# Fitting a minibinder to a helical face of Cmr5

The site on Cmr5, a CRISPR type III-B/RAMP module-associated protein from Verrucomicrobiota, poses a problem of mixed chemistry. Its helices present alanines, leucines and aromatic rings alongside polar and charged groups. A binder has to cover the nonpolar surface while leaving those groups either a partner or access to water. All structures and binding effects described here are computed, and none has been measured.

Target sequence: MKNLEQIRAANALAYAEAGVNTRGSQGGEVVKKLPALIMSNGLLAAGAFAYAKGLGEGWYVCFDHLARHLAHEDVGVVPRDKGNLKAMLDYLTKEADSGTLKQATDEALAWLCYAKRFVKKDNEEEAKE

Starting binder, 63 residues: MSLDAFEDMDFAEYLGKKTTKEKSAVADRMLEEAQKNFSDDEVSTLLLRLYRGVVEAEEAANQ

Modelled complex:
């Protein structure tokens, strides 16, 4: 059985290596901006913004992977069938209590710490000047 | 985008006229302007209203 740190890292690496769009339409990596939005406005409002960006946009894609992590069988913050952005938002607004929302928020931020590190690994070097 | 546009907007009607790319640009501009002009709680409210408008517009389009 893997511990939670291992699961966070594995799921974040899967996101970083999926070959999916990781950037906002205005440029920059979504994982760099998303934690601040969650801390300022909460997980639900941040997810709402990501959904409004639309399928295929970096914000939406990142949040889909975040929701997948929360629904992972060994994480279990949301039910297994709520592992996408829309389903997660519906669950957290309509069914979950405030304790579950707090747990989801804390776990999302923890996951983003790993995602932030892995997504930037190829872009960090050589920009000396 | 002005405060009046945000507060009185029927987001579903407004967004129903937009392409996917235009909707993405609207979301970016709303967040940027809201963060400059409103408290965190007000920004959260506007983002949730935008979300509801997007969902309603999608439902109307899928009739």
């Amino acid at each position: 059985m893997k511990n939670l740190e291992q699961i966070r890292a594995a799921n974040a690496l899967a996101y970083a290596e999926a070959g999916v769009n990781t950037r906002g339409s205005q440029g920059g990596e979504v994982v760099k901006k998303l934690p601040a939005l969650i801390m300022s406005n909460g997980l639900l409002a941040a997810g709402a913004f990501a959904y409004a960006k639309g399928l295929g946009e970096g914000w939406y894609v990142c949040f889909d992977h975040l929701a997948r992590h929360l629904a992972h069988e060994d994480v279990g913050v949301v039910p297994r069938d709520k592992g996408n952005l829309k389903a997660m938002l519906d669950y957290l607004t309509k069914e979950a209590d405030s304790g579950t929302l707090k747990q989801a928020t804390d776990e999302a931020l923890a996951w983003l710490c790993y995602a932030k590190r892995f997504v930037k690994k190829d872009n960090e070097e050589e920009a000396k000047e | 985008m002005s405060l009046d546009a945000f507060e009185d907007m029927d987001f579903a009607e407004y967004l129903g006229k937009k392409t996917t790319k235009e909707k993405s640009a609207v979301a970016d501009r709303m967040l940027e302007e809201a963060q400059k002009n409103f408290s965190d709680d007000e920004v959260s409210t506007l983002l949730l209203r935008l979300y509801r408008g997007v969902v309603e517009a999608e439902e109307a389009a899928n009739q």

At the start, binder helix 3 lays L47, L48, L50 and Y51 across the target helix that includes A45, A48, F49 and A52. Binder helix 2 adds L31 against target L37 and F49, while its S24 and D28 engage target K53. In each round, a script mutates the parent, meaning the best design so far. Mutations always refer to the binder.

## Round 1: K23V+Y51E

K23V+Y51E is predicted to bind much more weakly than the starting design. In the parent, binder K23 only grazes target A52, whereas binder Y51 rests against target A48, Y51, K86 and L89. The variant cannot be placed reliably on the target. Trading that ring for a carboxylate in largely nonpolar surroundings is the likelier cause, although the two mutations are not separated.

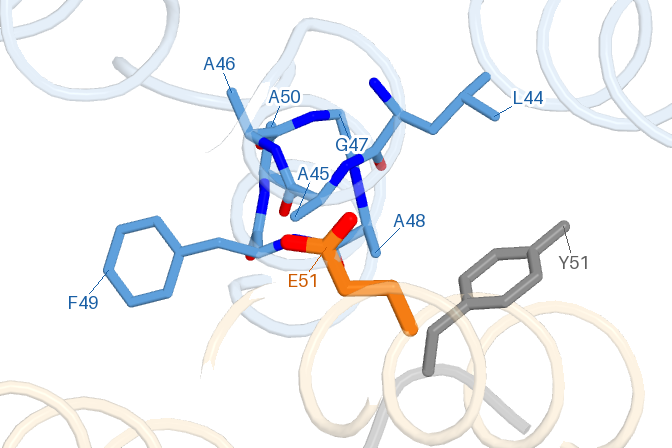
Y51E near target L44, A45, A48 and F49, with the old side chain gray, the new one orange and target residues blue. Only one of the repeated predictions is pictured each time, with dashes for its possible hydrogen bonds; the text follows the consensus of the predictions, so the two can differ.

## Round 2: K17S+E56A

With K17S+E56A, the design is predicted to bind more tightly, and it becomes the parent. Neither position 17, in a loop, nor 56, in helix 3, holds a target contact before or after. Elsewhere, binder Y14 now meets target A52 and hydrogen-bonds to its backbone, and binder Y51 gains a hydrogen bond to target D90. Binder A27, V54 and V55 lose contact with target F49, A52 and Y51, respectively. The benefit seems indirect, perhaps a small reseating of the helices.

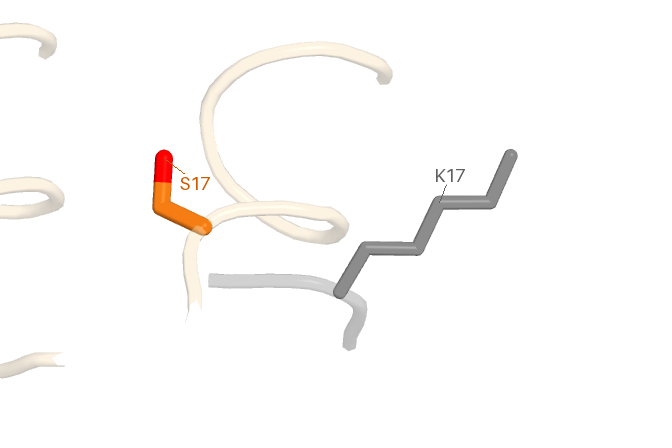
K17S, with no target residue near enough to draw.

## Round 3: D10T

D10T is also predicted to bind more tightly and is carried forward. Neither aspartate nor threonine at this helix 1 position steadily touches the target. Binder S24 gives up its contact with target E57 and hydrogen-bonds to target S25 instead, but that exchange does not clearly explain the gain.

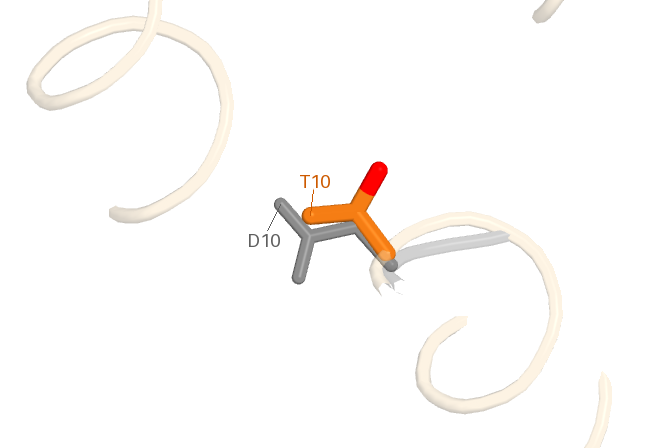
D10T, without any target residue in drawing range.

## Round 4: L31M+L47R+L48V+L50Y

The combination L31M+L47R+L48V+L50Y is predicted to bind far more weakly. The parent's leucines cover target L37, L44, A45, F49 and A52, and no convincing complex emerges once they are replaced. Arginine at binder position 47 is a natural suspect, since it would bring a charge against target A45 and F49, but any of the four mutations could contribute.

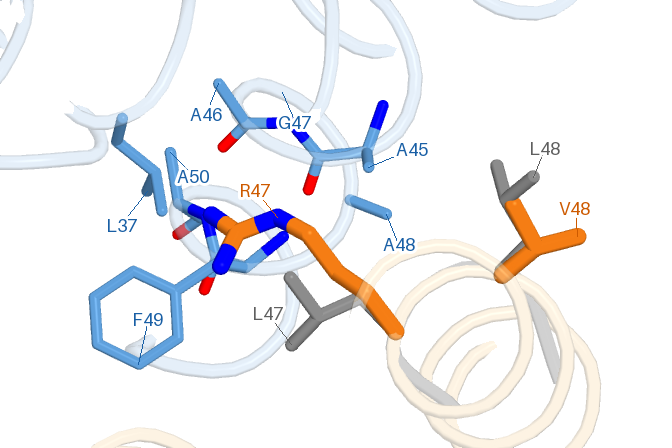
L47R and L48V beside target L37, A45, A48 and F49.

## Round 5: L15V+D41E

L15V+D41E leaves predicted binding about the same, so the parent stays. Both mutations are conservative, and neither position, in helices 1 and 3 respectively, has a lasting target contact in either design. Binder S24 regains target E57 and binder V55 regains target Y51, without evident benefit.

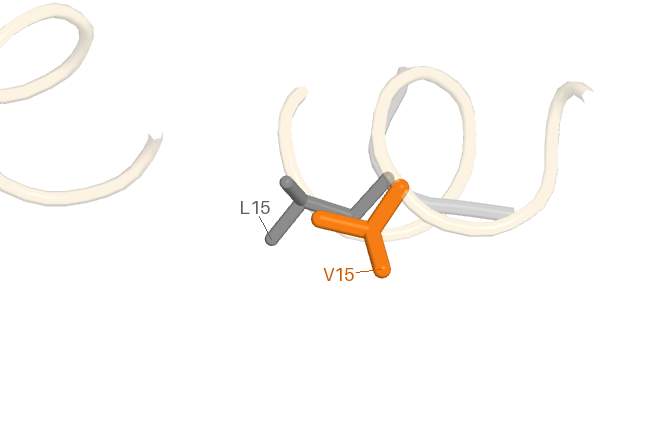
L15V, with no target residue close enough to show.

## Round 6: E58L

E58L, in helix 3, is predicted to bind more weakly. The parent's glutamate both lies against target Y51 and hydrogen-bonds to it. Leucine keeps the packing but has no polar group to offer. The missing hydrogen bond probably explains the loss, which a new contact between binder Y51 and target K86 does not offset.

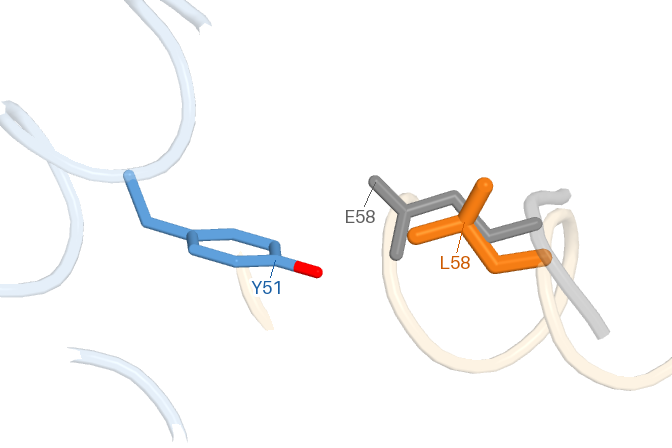
E58L next to target Y51.

## Round 7: L31F+V54A

The L31F+V54A variant is predicted to bind more weakly than the parent. Both positions keep their partners: binder F31 touches target L37 and F49, and binder A54 touches target Y51, which binder V55 now reaches too. Phenylalanine may fit its space less comfortably, or alanine may cover too little of the tyrosine, but the contacts cannot distinguish these explanations.

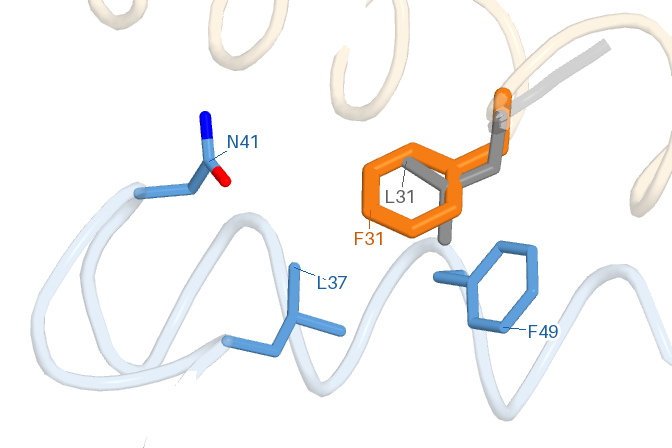
L31F among target L37, N41 and F49.

## Round 8: L48K

After L48K, the design is predicted to bind about as tightly as before, and the mutation is not kept. Leucine at this helix 3 position touches target L44 and A45, while lysine retains only A45. Its methylene chain plausibly stands in for leucine while the charged tip reaches water.

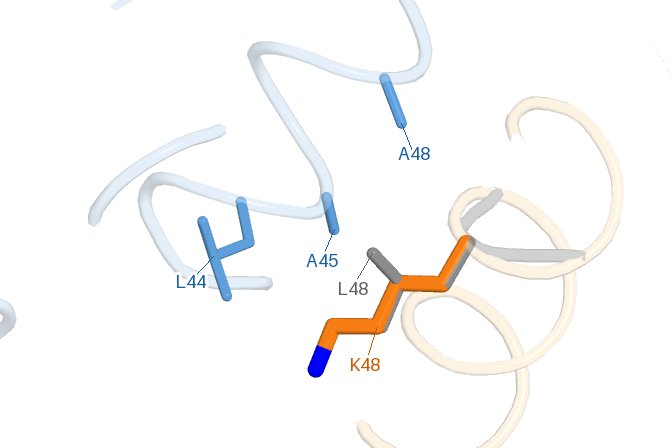
L48K alongside target L44, A45 and A48.

## Round 9: T20V+S24N+D28N+L31S

T20V+S24N+D28N+L31S, all in helix 2, is predicted to bind much more weakly. In the parent, binder T20 touches target G54, binder S24 hydrogen-bonds to target S25 and K53, and binder D28 hydrogen-bonds to target S25 and forms a salt bridge with K53. The variant has no dependable bound arrangement. Asparagine cannot supply the salt bridge, and serine at 31 offers little to target L37 and F49, so polar and nonpolar losses may compound.

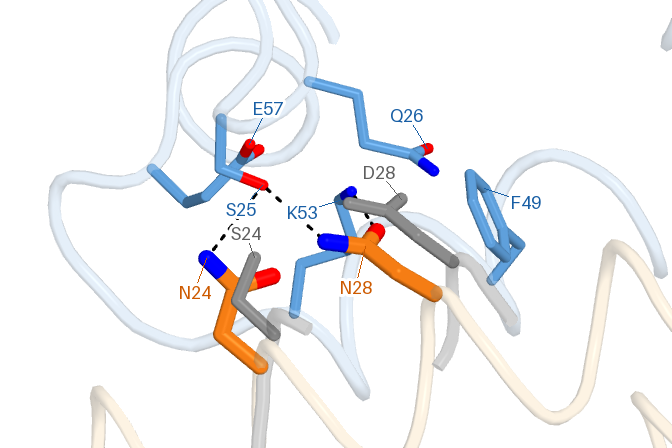
D28N and S24N with target S25, Q26, F49, K53 and E57.

## Round 10: V43P+L47H+L48H+Y51N

Carrying V43P+L47H+L48H+Y51N, the design is predicted to bind far more weakly. Polar side chains replace the helix 3 residues that cover target L44, A45, A48 and F49, including the tyrosine that reaches target D90, and a proline enters the same helix. The binder's placement becomes uncertain, and this round cannot apportion the blame.

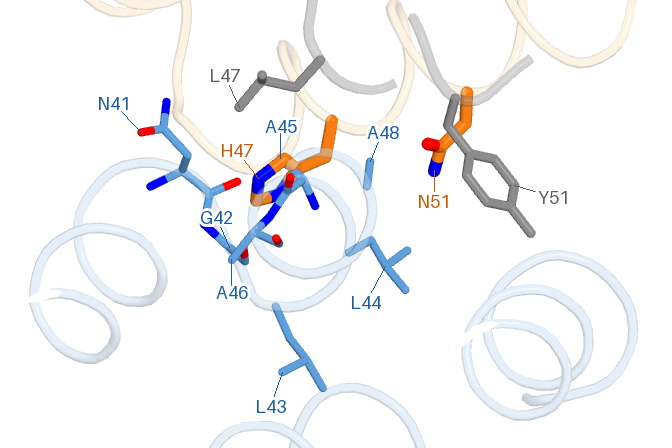
Y51N and L47H near target N41, L44, A45 and A48.

## Round 11: V43P

V43P on its own is predicted to bind much more weakly. Binder V43 only brushes target N41, yet no reliable complex survives its replacement. The likely problem is the backbone: proline lacks an amide hydrogen and may distort helix 3 where binder D40 and S44 engage target N41. This mutation could suffice to explain round 10, which therefore says little about the other three.

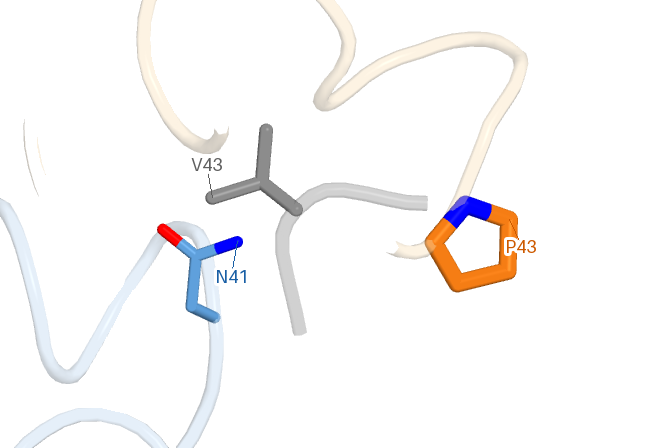
V43P beside target N41.

## Round 12: A12E

With A12E, predicted binding is essentially unchanged, and the parent is retained. This helix 1 position has no steady target contact as alanine or glutamate, so the added charge presumably sits in solvent.

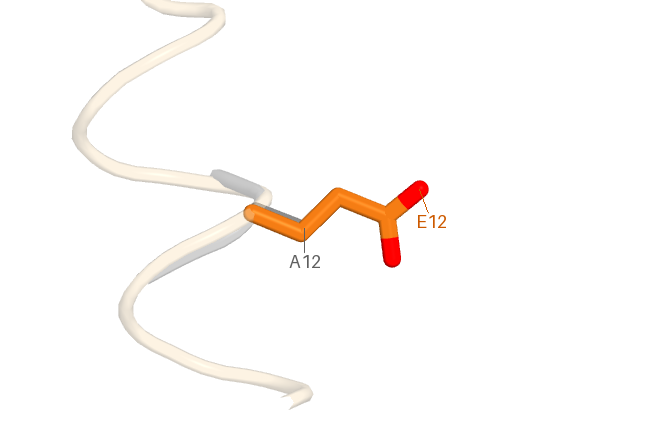
A12E, with no target residue within drawing distance.

## Round 13: L15V

L15V alone is predicted to bind about as well as the parent and is set aside. Neither side chain engages the target from helix 1. Binder S24 recovers its hydrogen bond and packing with target E57, to no apparent advantage, as in round 5.

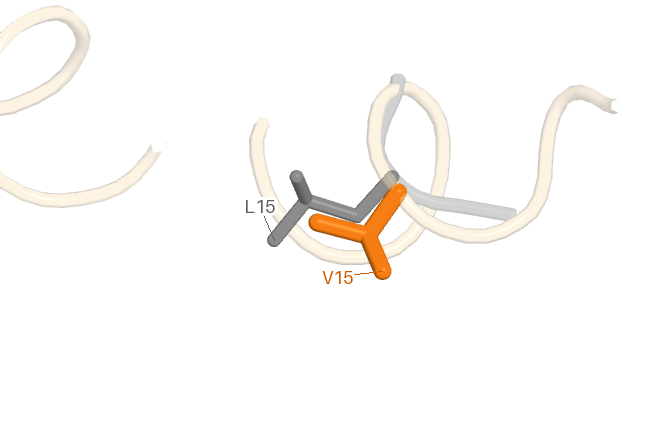
L15V, too far from the target for any of its residues to be drawn.

## Round 14: A12E+L15V+T20D+L50F

Together, A12E+L15V+T20D+L50F give a design that is predicted to bind more tightly, and all four pass into the new parent. Binder positions 12 and 15 remain out of contact, D20 loses threonine's contact with target G54, and binder F50 takes over leucine's place against target A52. Binder A27 also gains target A52. Binder S24 shifts from target S25 to E57 and stops packing against target K53, though it still hydrogen-bonds there.

Since A12E and L15V are each neutral alone, T20D, L50F or the combination is probably responsible. A broad ring may cover the small alanine better, but no variant isolates that effect.

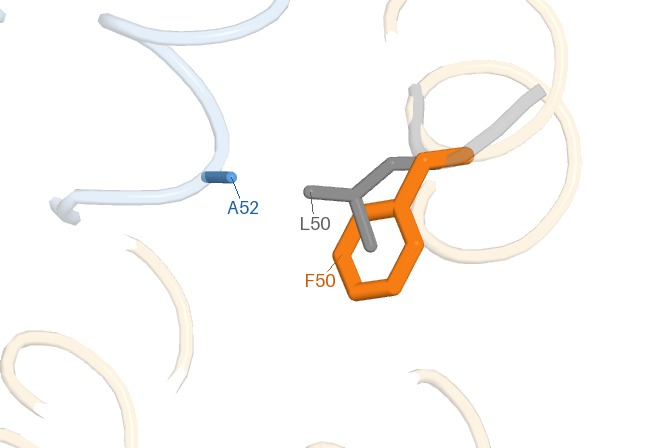
L50F against target A52.

## Round 15: A27E+L48I

A27E+L48I is predicted to bind far more weakly than the new parent. Binder A27 sits against target A52 and K53, and binder L48 against target L44 and A45, but the variant finds no trustworthy placement. Because position 48 accepts lysine, crowding by glutamate at 27 looks the likelier cause. Still, β-branched isoleucine could be awkward where flexible lysine is not.

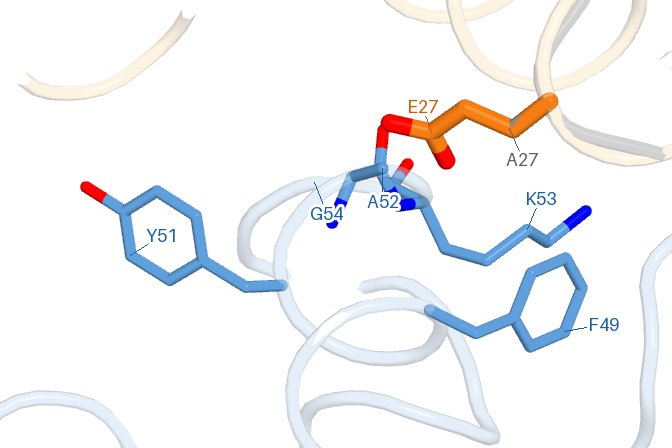
A27E near target F49, Y51, A52 and K53.

## Round 16: D40Q+V43H+S44L+F50V

The D40Q+V43H+S44L+F50V variant is predicted to bind much more weakly. In the parent, binder D40 touches target S40 and makes a backbone hydrogen bond with target N41. Binder V43 leans on that asparagine, and binder S44 hydrogen-bonds to its side chain and backbone. The variant's bound geometry is unresolved. Leucine cannot reproduce serine's side-chain bonds, and valine at 50 would offer target A52 less surface, though neither effect is tested alone.

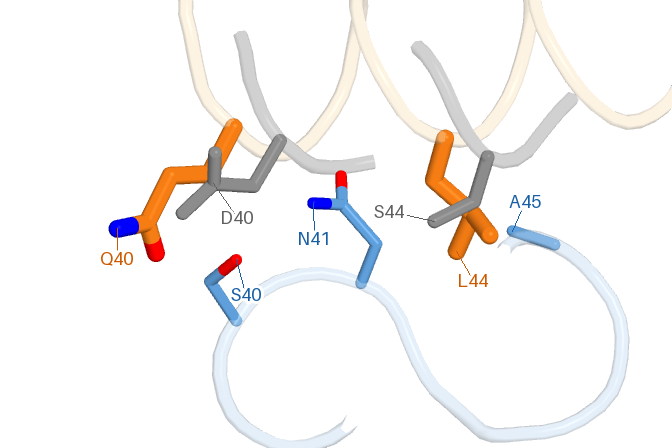
S44L and D40Q with target S40, N41 and A45.

## The resulting design and what the target wants

The best design is the parent from round 14, which carries D10T+A12E+L15V+K17S+T20D+L50F+E56A. It is predicted to bind much more tightly than the start, with a confidently modelled interface.

Final sequence: MSLDAFEDMTFEEYVGSKTDKEKSAVADRMLEEAQKNFSDDEVSTLLLRFYRGVVAAEEAANQ

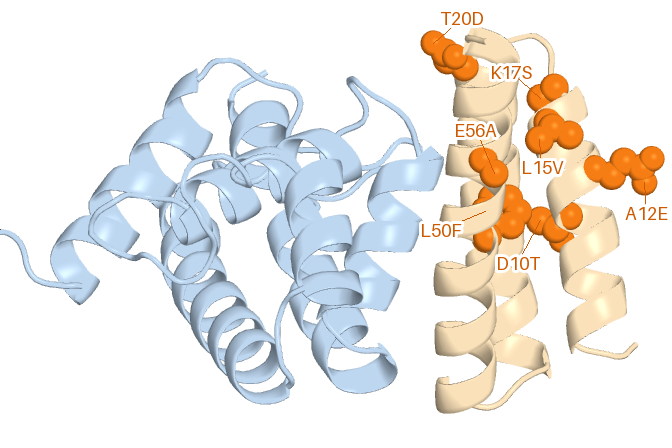
The whole final complex, with the target pale blue, the binder pale orange and side chains that differ from the start as orange spheres.

The predictions favor a nonpolar core, with binder leucines at 31 and 47 against target F49, phenylalanine at 50 over target A52, and tyrosine at 51 covering target A48, Y51 and L89 while bonding to D90. Binder valines 54 and 55 meet target Y51, and a small residue appears to suit binder position 27. These preferences rest largely on grouped mutations. Binder position 48 accepts either leucine or lysine.

Around that core, the predictions favor matched polar partners: binder S24 and D28 for target K53, binder D40 and S44 for target N41, binder Y14 for the backbone of target A52, and binder E58 for target Y51. Positions outside the interface can also help, for reasons the contacts leave unclear. The clearest things to avoid in the binder are proline at 43 and leucine in place of the hydrogen-bonding glutamate at 58, followed, less certainly, by charged side chains at 27, 47 and 51.